# Mutating a minibinder against 4a-hydroxytetrahydrobiopterin dehydratase

The target was 4a-hydroxytetrahydrobiopterin dehydratase from seed plants (Spermatophyta).

Target sequence: MADLTSKKCVPCDSKDIRPMSEQSANELLAQVQGWNLLSEGGVMKLHRSCKVKSFTKGLEFFQLVADVAEAEGHHPDLHLVGWNNVKIDIWTHSVGGLTENDFILAAKINSLHVEHLLRRKAVA

Starting binder: GYSISIRFRWRYDRRRRRYTPRLSVYRYRDDDDRRRPSRVYSRYEGNYYVHTFRGDRGRLYTLRFRRS

Predicted complex (target, then binder):
């Protein structure tokens, strides 16, 4: 299994970046638990949603995600809606779709120690 | 009461030749689907992009994004 967290995103001006096929994207999706493929306006994106414990903890979560994104030079869209609903969308704007960079970023976001910020799911 | 929606997007800034974060903040009432933009004060401090906005009840919130 390739460890996505050990990789580095390719700068946005790389001339070899191309969008993935849906098949390739689905194969990588298995390595980033909690993310889903979403098609929006003809653009395939990685999407994750979760609930935070409070508005302030949502802002803390965003700061941690933003730090990862800046370090990688690859950036998501972050939404905090209704004070506690966090939505994260990742795609590569220059190609209008998904690249390996998007999955690298998703994996690094998954590695953040954020259990204390997130609301746990109710036990079924 | 009302709720707040916050959106971060990074957009390529041709003048600065780098991606810069754009923060949008909206307020809306619980009984009203229309959202109203809230002013965001954005500035550069050292190696950070800094955004300040007012939240519910006028409280100031500040977010800092490290510049790579």
């Amino acid at each position: 299994m390739a460890d996505l967290t050990s990789k580095k995103c390719v700068p946005c001006d790389s001339k070899d970046i191309r969008p993935m096929s849906e098949q390739s994207a689905n194969e990588l999706l298995a390595q980033v638990q909690g993310w889903n493929l979403l098609s929006e306006g003809g653009v395939m994106k990685l999407h994750r949603s979760c609930k935070v414990k409070s508005f302030t903890k949502g802002l803390e979560f965003f700061q941690l995600v933003a730090d990862v994104a800046e370090a990688e030079g690859h950036h998501p869209d972050l939404h905090l809606v209704g004070w506690n609903n966090v939505k994260i969308d990742i795609w590569t704007h220059s190609v209008g779709g998904l690249t390996e960079n998007d999955f690298i970023l998703a994996a690094k976001i998954n590695s953040l120690h954020v259990e204390h910020l997130l609301r746990r799911k109710a036990v079924a | 009461g009302y709720s707040i929606s916050i959106r971060f997007r990074w957009r390529y800034d041709r003048r600065r030749r780098r991606y810069t974060p754009r923060l949008s903040v909206y307020r809306y009432r619980d009984d009203d689907d229309r959202r109203r933009p809230s002013r965001v004060y954005s500035r550069y401090e050292g190696n950070y992009y800094v955004h300040t906005f007012r939240g519910d009840r006028g409280r100031l919130y500040t977010l800092r994004f490290r510049r790579s």

Every structure and binding effect described here is a computational prediction, not a measurement.

## Design 1: S68→R

The binder's last residue, S68, hydrogen-bonded to target E70 through its backbone. Replacing it with arginine would probably leave binding untouched, the prediction said, so the starting design stayed the incumbent. R68 rested against E70 but formed no salt bridge, apparently trading one modest contact for another.

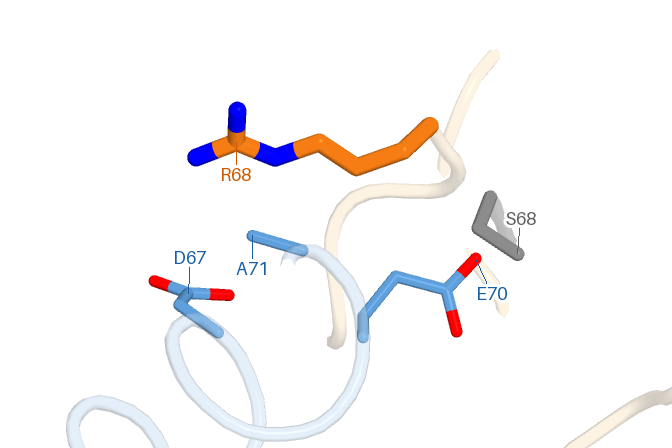
S68→R beside target D67, E70 and A71, with the old side chain gray, the new one orange and target residues blue. Here and below, any dashes link polar atoms that lie close in one sampled model; only those that persist from model to model count as bonds in the text.

## Design 2: I4→M/W10→I/F65→T

On binder strand 1, I4 touched target F55, while W10 lay against target H75 and P76 and hydrogen-bonded to E70. On strand 5, F65 met target A66. Modelled with the target, the variant seemed a weaker binder and was dropped. It could not be placed reliably. Losing two aromatic rings may have cost it, but no single mutation could be blamed.

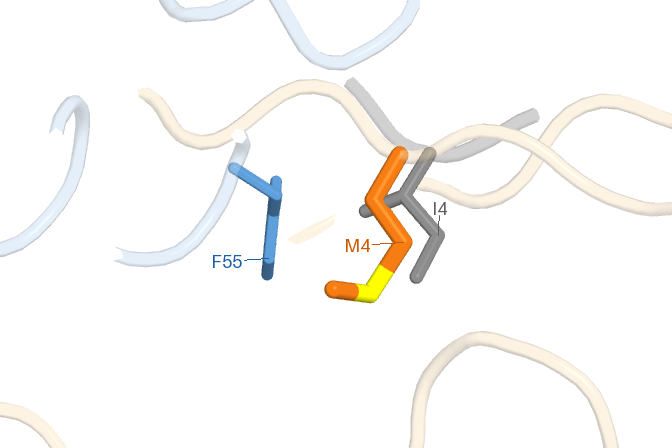
I4→M near target F55, overlaid on the earlier pose.

## Design 3: S3→Q

Binder S3, early in strand 1, only grazed target G82. The computed outcome was no real change in binding, and serine stayed. Glutamine also just brushed G82, so its extra reach seemed to go unused.

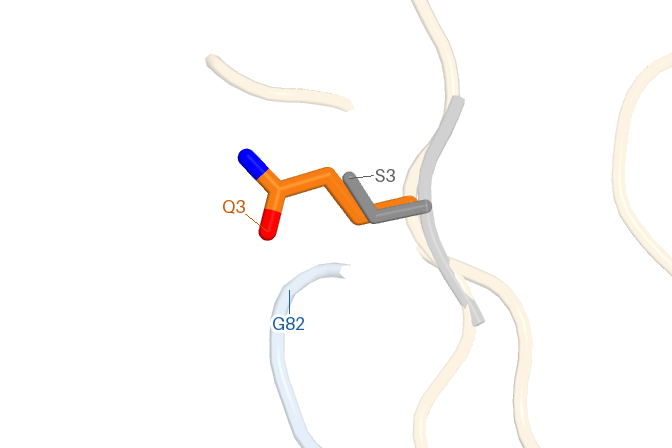
S3→Q beside target G82.

## Design 4: I6→N/R9→K

Binder I6 sat against target F55, F62 and L80 and paired with the L80 backbone. Further along strand 1, R9 skimmed target D77. Against the incumbent, the variant's predicted binding was judged worse, and it was discarded. No dependable complex emerged. Since lysine kept the charge, the likelier cause was a polar asparagine facing a hydrophobic patch.

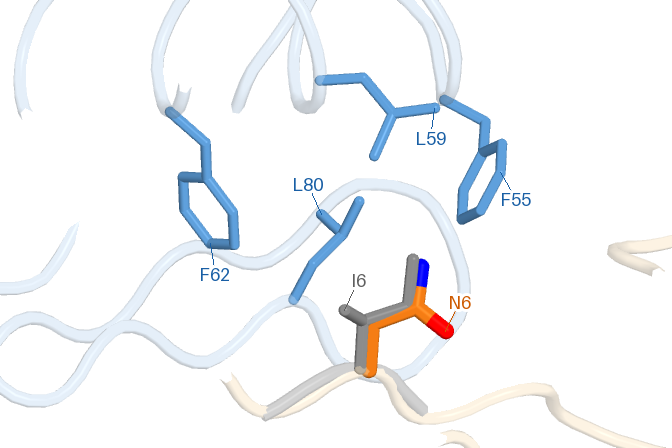
I6→N among target F55, L59, F62 and L80.

## Design 5: S5→D/R7→Y

On binder strand 1, S5 hardly reached target L80 and V81, and R7 leaned on target H79. Benchmarked against the incumbent, the variant ranked higher for predicted binding and replaced it.

D5 packed against target V81 and hydrogen-bonded to the G82 backbone. Y7 kept the H79 contact, and binder R9 now touched and hydrogen-bonded to that histidine. A carboxylate is a good acceptor for a backbone amide, so D5 may have pinned this end of the strand, though it was not tested alone.

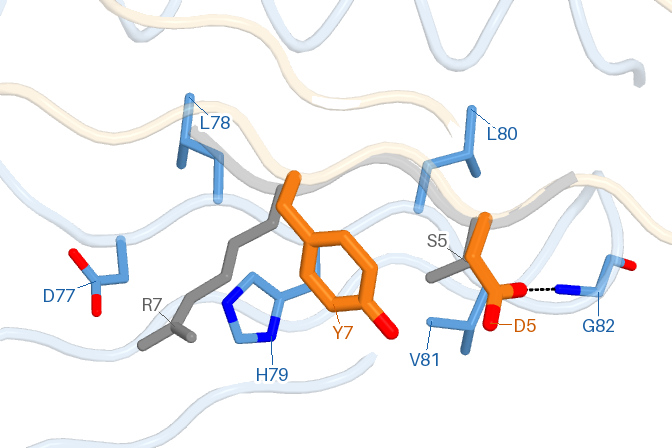
S5→D/R7→Y along target residues D77 to G82.

## Design 6: I6→D/F8→W

Binder I6 contacted target F55 and L80, and F8 contacted target F62 and L78. Both also made backbone hydrogen bonds to the target's strand. With these mutations, predicted binding weakened sharply, and neither was kept. The binder's position was uncertain. Burying a charge is expensive, and the larger tryptophan may have added crowding.

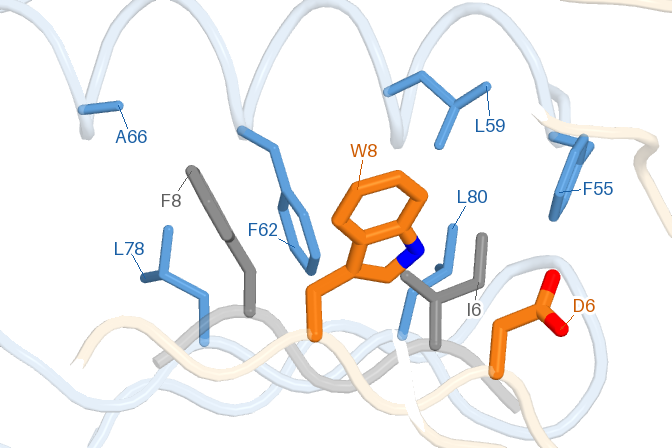
I6→D/F8→W overlaid on the earlier pose, near target F55, F62, L78 and L80.

## Design 7: I6→L/F8→L

The same binder pair, facing target F55, L80, F62 and L78, became leucines. According to the prediction, making this swap would probably improve binding, and it became the incumbent.

The leucines kept the same partners and backbone hydrogen bonds, while binder R9 lost its links to target D77 and H79. The contacts therefore did not explain the gain. Leucine may simply have fitted this hydrophobic surface more comfortably.

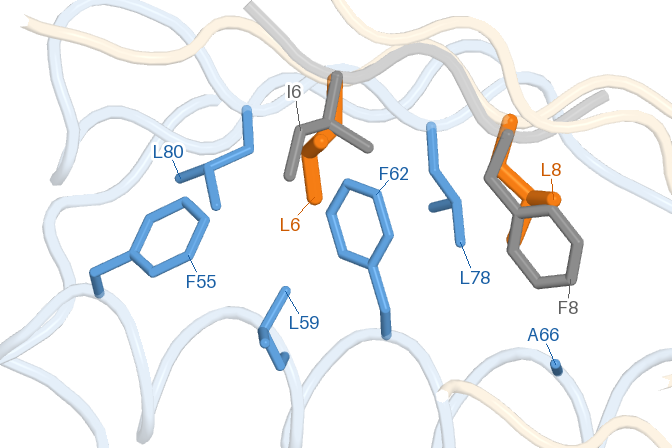
I6→L/F8→L against target F55, F62, L78 and L80.

## Design 8: F53→E/R66→L

F53, on binder strand 4, covered target F55 and L59, and R66, on strand 5, grazed target E70. In the modelled complex the variant appeared a much weaker binder, and it was rejected.

E53 still faced F55 and L59, and L66 settled against E70. Binder D56 gained contacts with target F55 and T56, but binder Y61, L63 and S68 each lost some packing. A carboxylate against hydrophobic side chains was the likeliest problem.

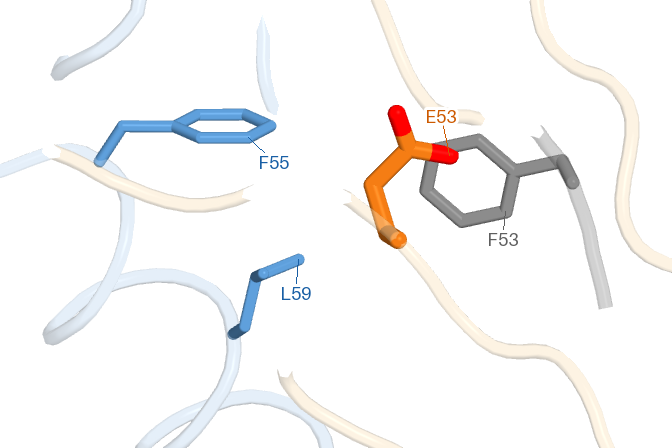
F53→E near target F55 and L59, with the old binder overlaid on the new pose.

## Design 9: Y19→D

Y19, on binder strand 2, made only glancing contact with target H75. The predicted outcome was a gain in binding, and D19 was carried forward.

The aspartate had no lasting contact with the target. However, binder R9 and R11 both gained salt bridges to target D77, and R9 regained its hydrogen bond to H79. The benefit looked indirect, with the new acid perhaps helping to orient those arginines.

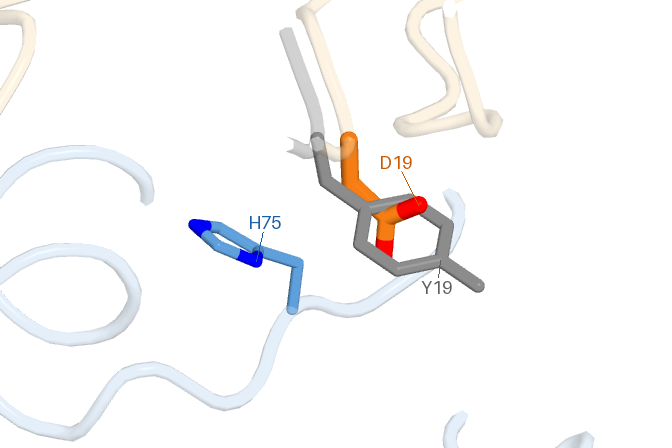
Y19→D beside target H75.

## Design 10: T20→L/T62→A

Neither binder threonine, on strands 2 and 5, touched the target consistently. Compared with the incumbent, computed binding was judged far worse, so both threonines stayed. There was no trustworthy pose to explain why. Threonine favors β-strands, so the mutations may have unsettled the sheet that presented the interface.

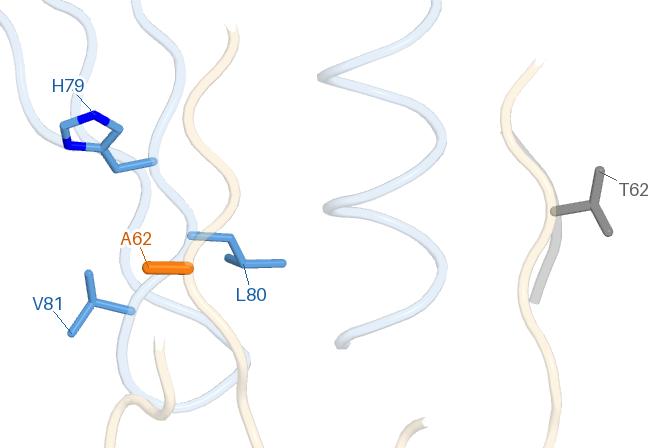
T62→A overlaid on the earlier pose, with target H79, L80 and V81.

## Design 11: S3→T/I4→Y/D31→S

Binder I4 rested on target F55, whereas S3 and the loop residue D31 had no stable target partner. The variant ranked above the incumbent for predicted binding, and all three mutations were adopted.

T3 now packed against target G82 and W83, and Y4 stayed on F55. S31 remained uninvolved, and binder F53 lost touch with target L59. Threonine's added methyl and an aromatic partner for F55 were both plausible contributors.

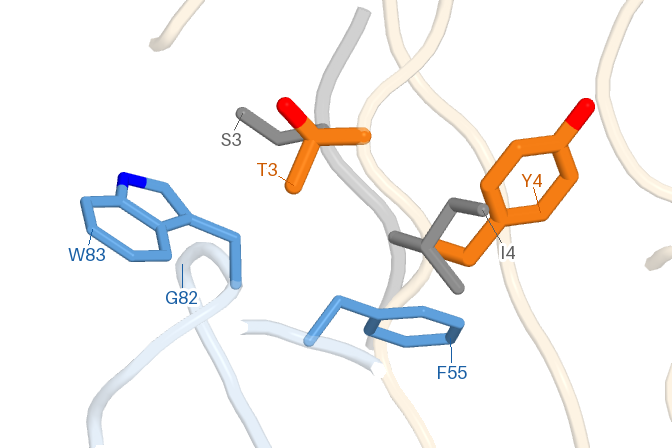
S3→T/I4→Y with target F55, G82 and W83.

## Design 12: Y61→S/L63→S

On binder strand 5, Y61 covered target F55 and L59, and L63 covered target L59 and Q63. With two serines, modelled binding fell steeply, and the incumbent stood.

S61 only skimmed target T56 and L59, while S63 kept just L59. Binder F65 shifted from target A66 to F62 and Q63, and S68 lost its backbone hydrogen bond to target E70. The serines were probably too small and polar to cover this helix.

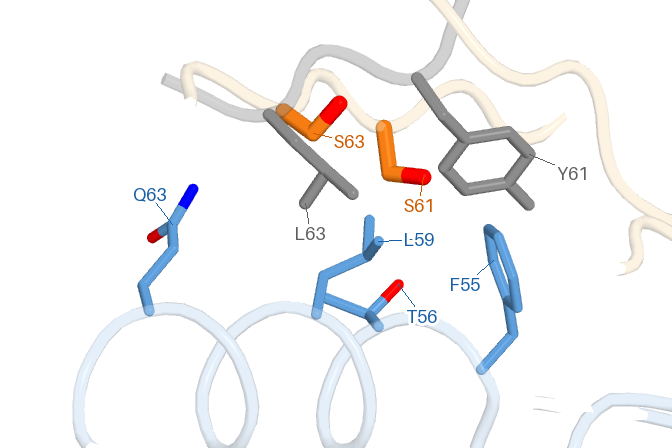
Y61→S/L63→S by target F55, T56, L59 and Q63, with the old binder overlaid on the new pose.

## Design 13: L8→D

Binder L8 nestled against target F62 and L78 and paired with the L78 backbone. If aspartate went here, binding would be expected to suffer badly, so leucine stayed. No convincing bound arrangement was found, consistent with the cost of stripping water from a charge in a hydrophobic site.

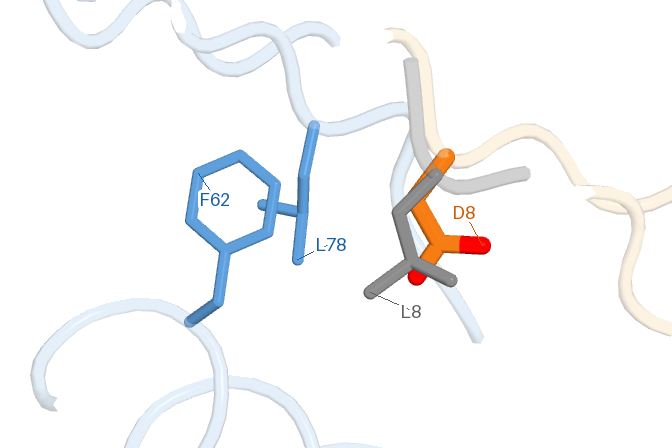
L8→D beside target F62 and L78.

## Design 14: Y4→I/D5→S/Y7→R

Three binder positions reverted to their starting residues. Y4 had touched target F55, D5 target V81 and G82, and Y7 target H79 and V81. Modelled in complex, the variant looked weaker and was set aside.

I4 and R7 still met F55 and H79 respectively, but S5 lost the G82 hydrogen bond and scarcely reached V81. Binder R9 and R11 also lost their salt bridges to target D77. Weaker polar anchoring along the strand could account for the drop.

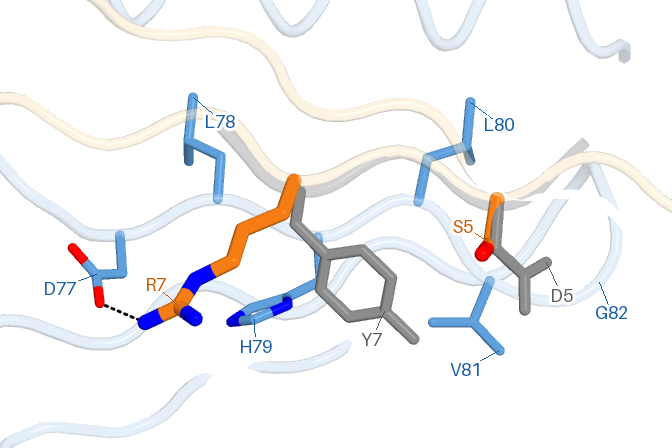
D5→S/Y7→R along target residues D77 to G82.

## Design 15: W10→L

Binder W10 spanned target A66, H75 and P76 and hydrogen-bonded to H75. The computed result was a large loss of binding, and tryptophan was retained. The variant had no well-defined placement. Hydrophobicity alone seemed insufficient here, as leucine offered neither the broad ring nor its hydrogen-bond donor.

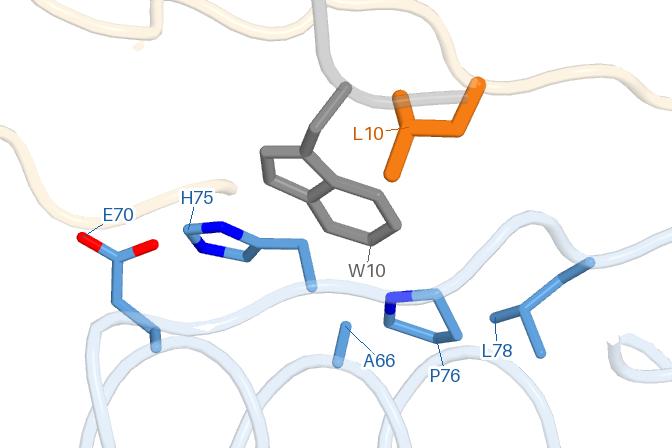
W10→L overlaid on the earlier pose, among target A66, E70, H75 and P76.

## Design 16: L8→K/F53→V

Binder L8 lay against target F62 and L78, and F53 against target F55. Set against the incumbent, predicted binding was judged much worse, and the pair was dropped. K8 kept its packing and backbone pairing with L78 but lost F62, and V53 fell short of the target. Both mutations probably eroded the hydrophobic center of the interface.

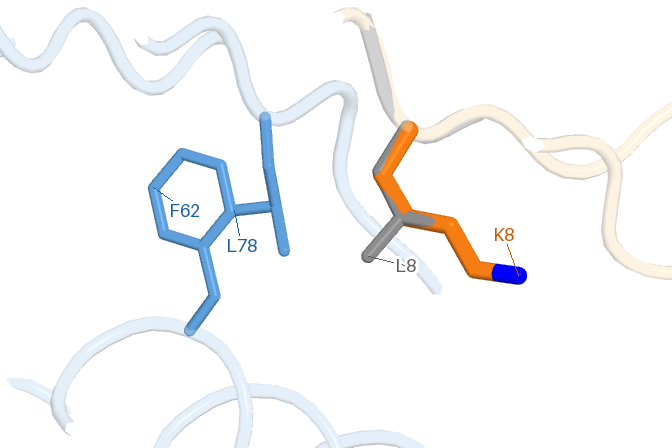
L8→K beside target F62 and L78.

## Design 17: Y7→S/R64→H

Binder Y7 touched target H79 and V81, while R64, on strand 5, hydrogen-bonded through its backbone to target Q63. The variant ranked about level for predicted binding, leaving the incumbent in place. S7 hydrogen-bonded to H79 as binder R9 lost its own bond there, possibly an even trade. H64 kept the Q63 bond, which did not involve its side chain.

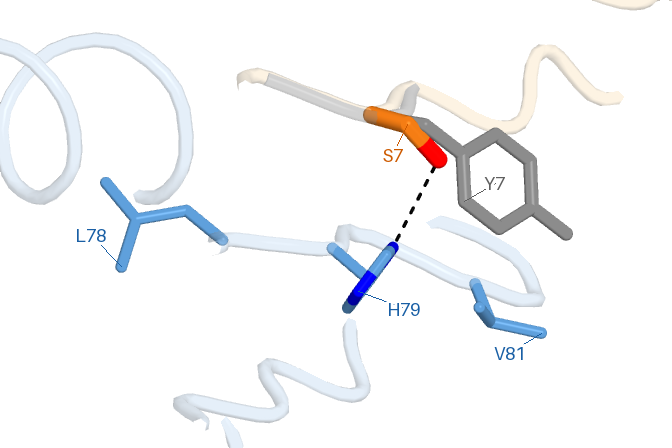
Y7→S with target L78, H79 and V81.

## Design 18: F53→I/R66→Q/S68→T

Binder F53 contacted target F55. R66 brushed target E70, which S68 both touched and hydrogen-bonded. With these mutations, computed binding weakened, and none was adopted.

Q66 remained marginal, and T68 still touched E70, now bonding to its backbone. I53 made no persistent contact, and binder L63 lost target Q63. As with valine, the smaller residue at position 53 may have left F55 less covered.

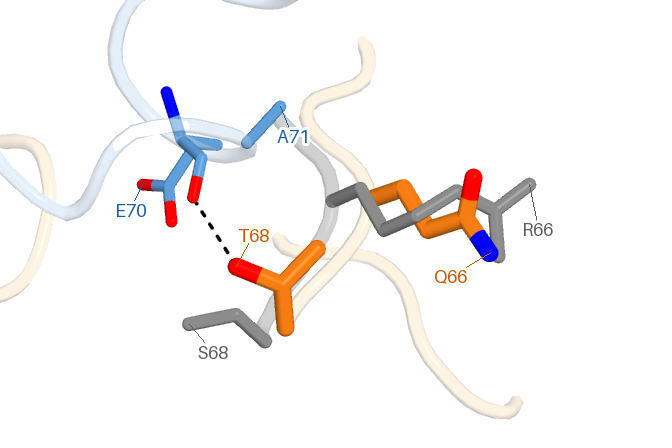
R66→Q/S68→T near target E70 and A71.

## Design 19: Y7→R

Binder Y7, lying against target H79 and V81, reverted on its own. Were this mutation made, binding would be expected to stay about the same, and the incumbent remained.

R7 touched H79 and formed a salt bridge with target D77, while binder R9 lost its bonds to both. One arginine seemed to stand in for the other. This also suggested that D5 mattered more than Y7 in design 5.

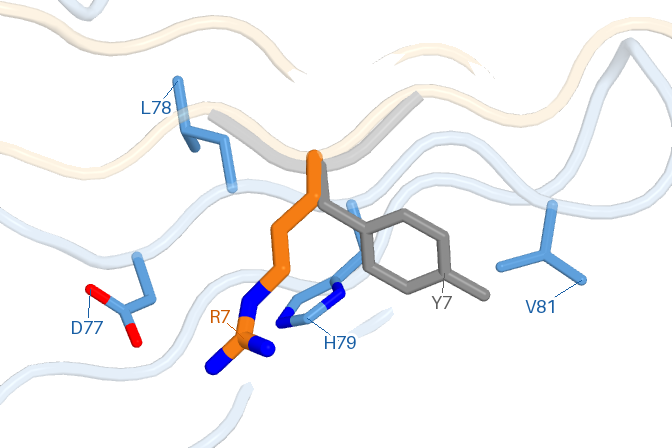
Y7→R with target D77, L78, H79 and V81.

## The final binder

Design 11 was the best overall, carrying S3→T/I4→Y/S5→D/I6→L/R7→Y/F8→L/Y19→D/D31→S. It ranked far above the start for predicted binding, and its interface was modelled with confidence.

Final sequence: GYTYDLYLRWRYDRRRRRDTPRLSVYRYRDSDDRRRPSRVYSRYEGNYYVHTFRGDRGRLYTLRFRRS

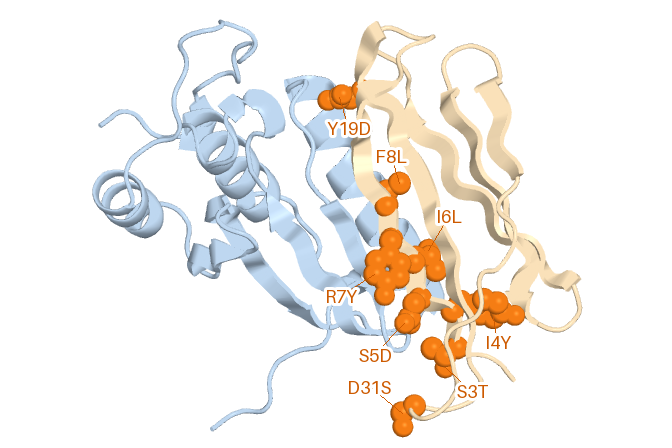
The final complex, with the target pale blue, the binder pale orange and side chains that differ from the start as orange spheres.

## What this target wants from a binder

The predictions favored a binder strand paired with the backbone of target L78 and L80, with hydrophobic side chains at binder positions 6 and 8 facing target F55, F62 and L78. Two leucines did best, and every design with a polar or charged residue at either position fared worse. Position 10 favored tryptophan against target A66, H75 and P76.

Over the target helix bearing F55, L59 and Q63, the favored designs kept large side chains at binder F53, Y61 and L63, with Y4 and F65 extending the cover.

Around that center, they favored binder T3 beside target G82 and W83, D5 bonding to the G82 backbone, and R9 and R11 pairing with target D77, apparently helped by binder D19. Binder positions 7, 64 and 68 tolerated some variation.

The predictions argued against charges on the hydrophobic patch, shrinking W10 or the residues covering the helix, and assuming that strand residues without target contacts, such as binder T20 and T62, were free to change.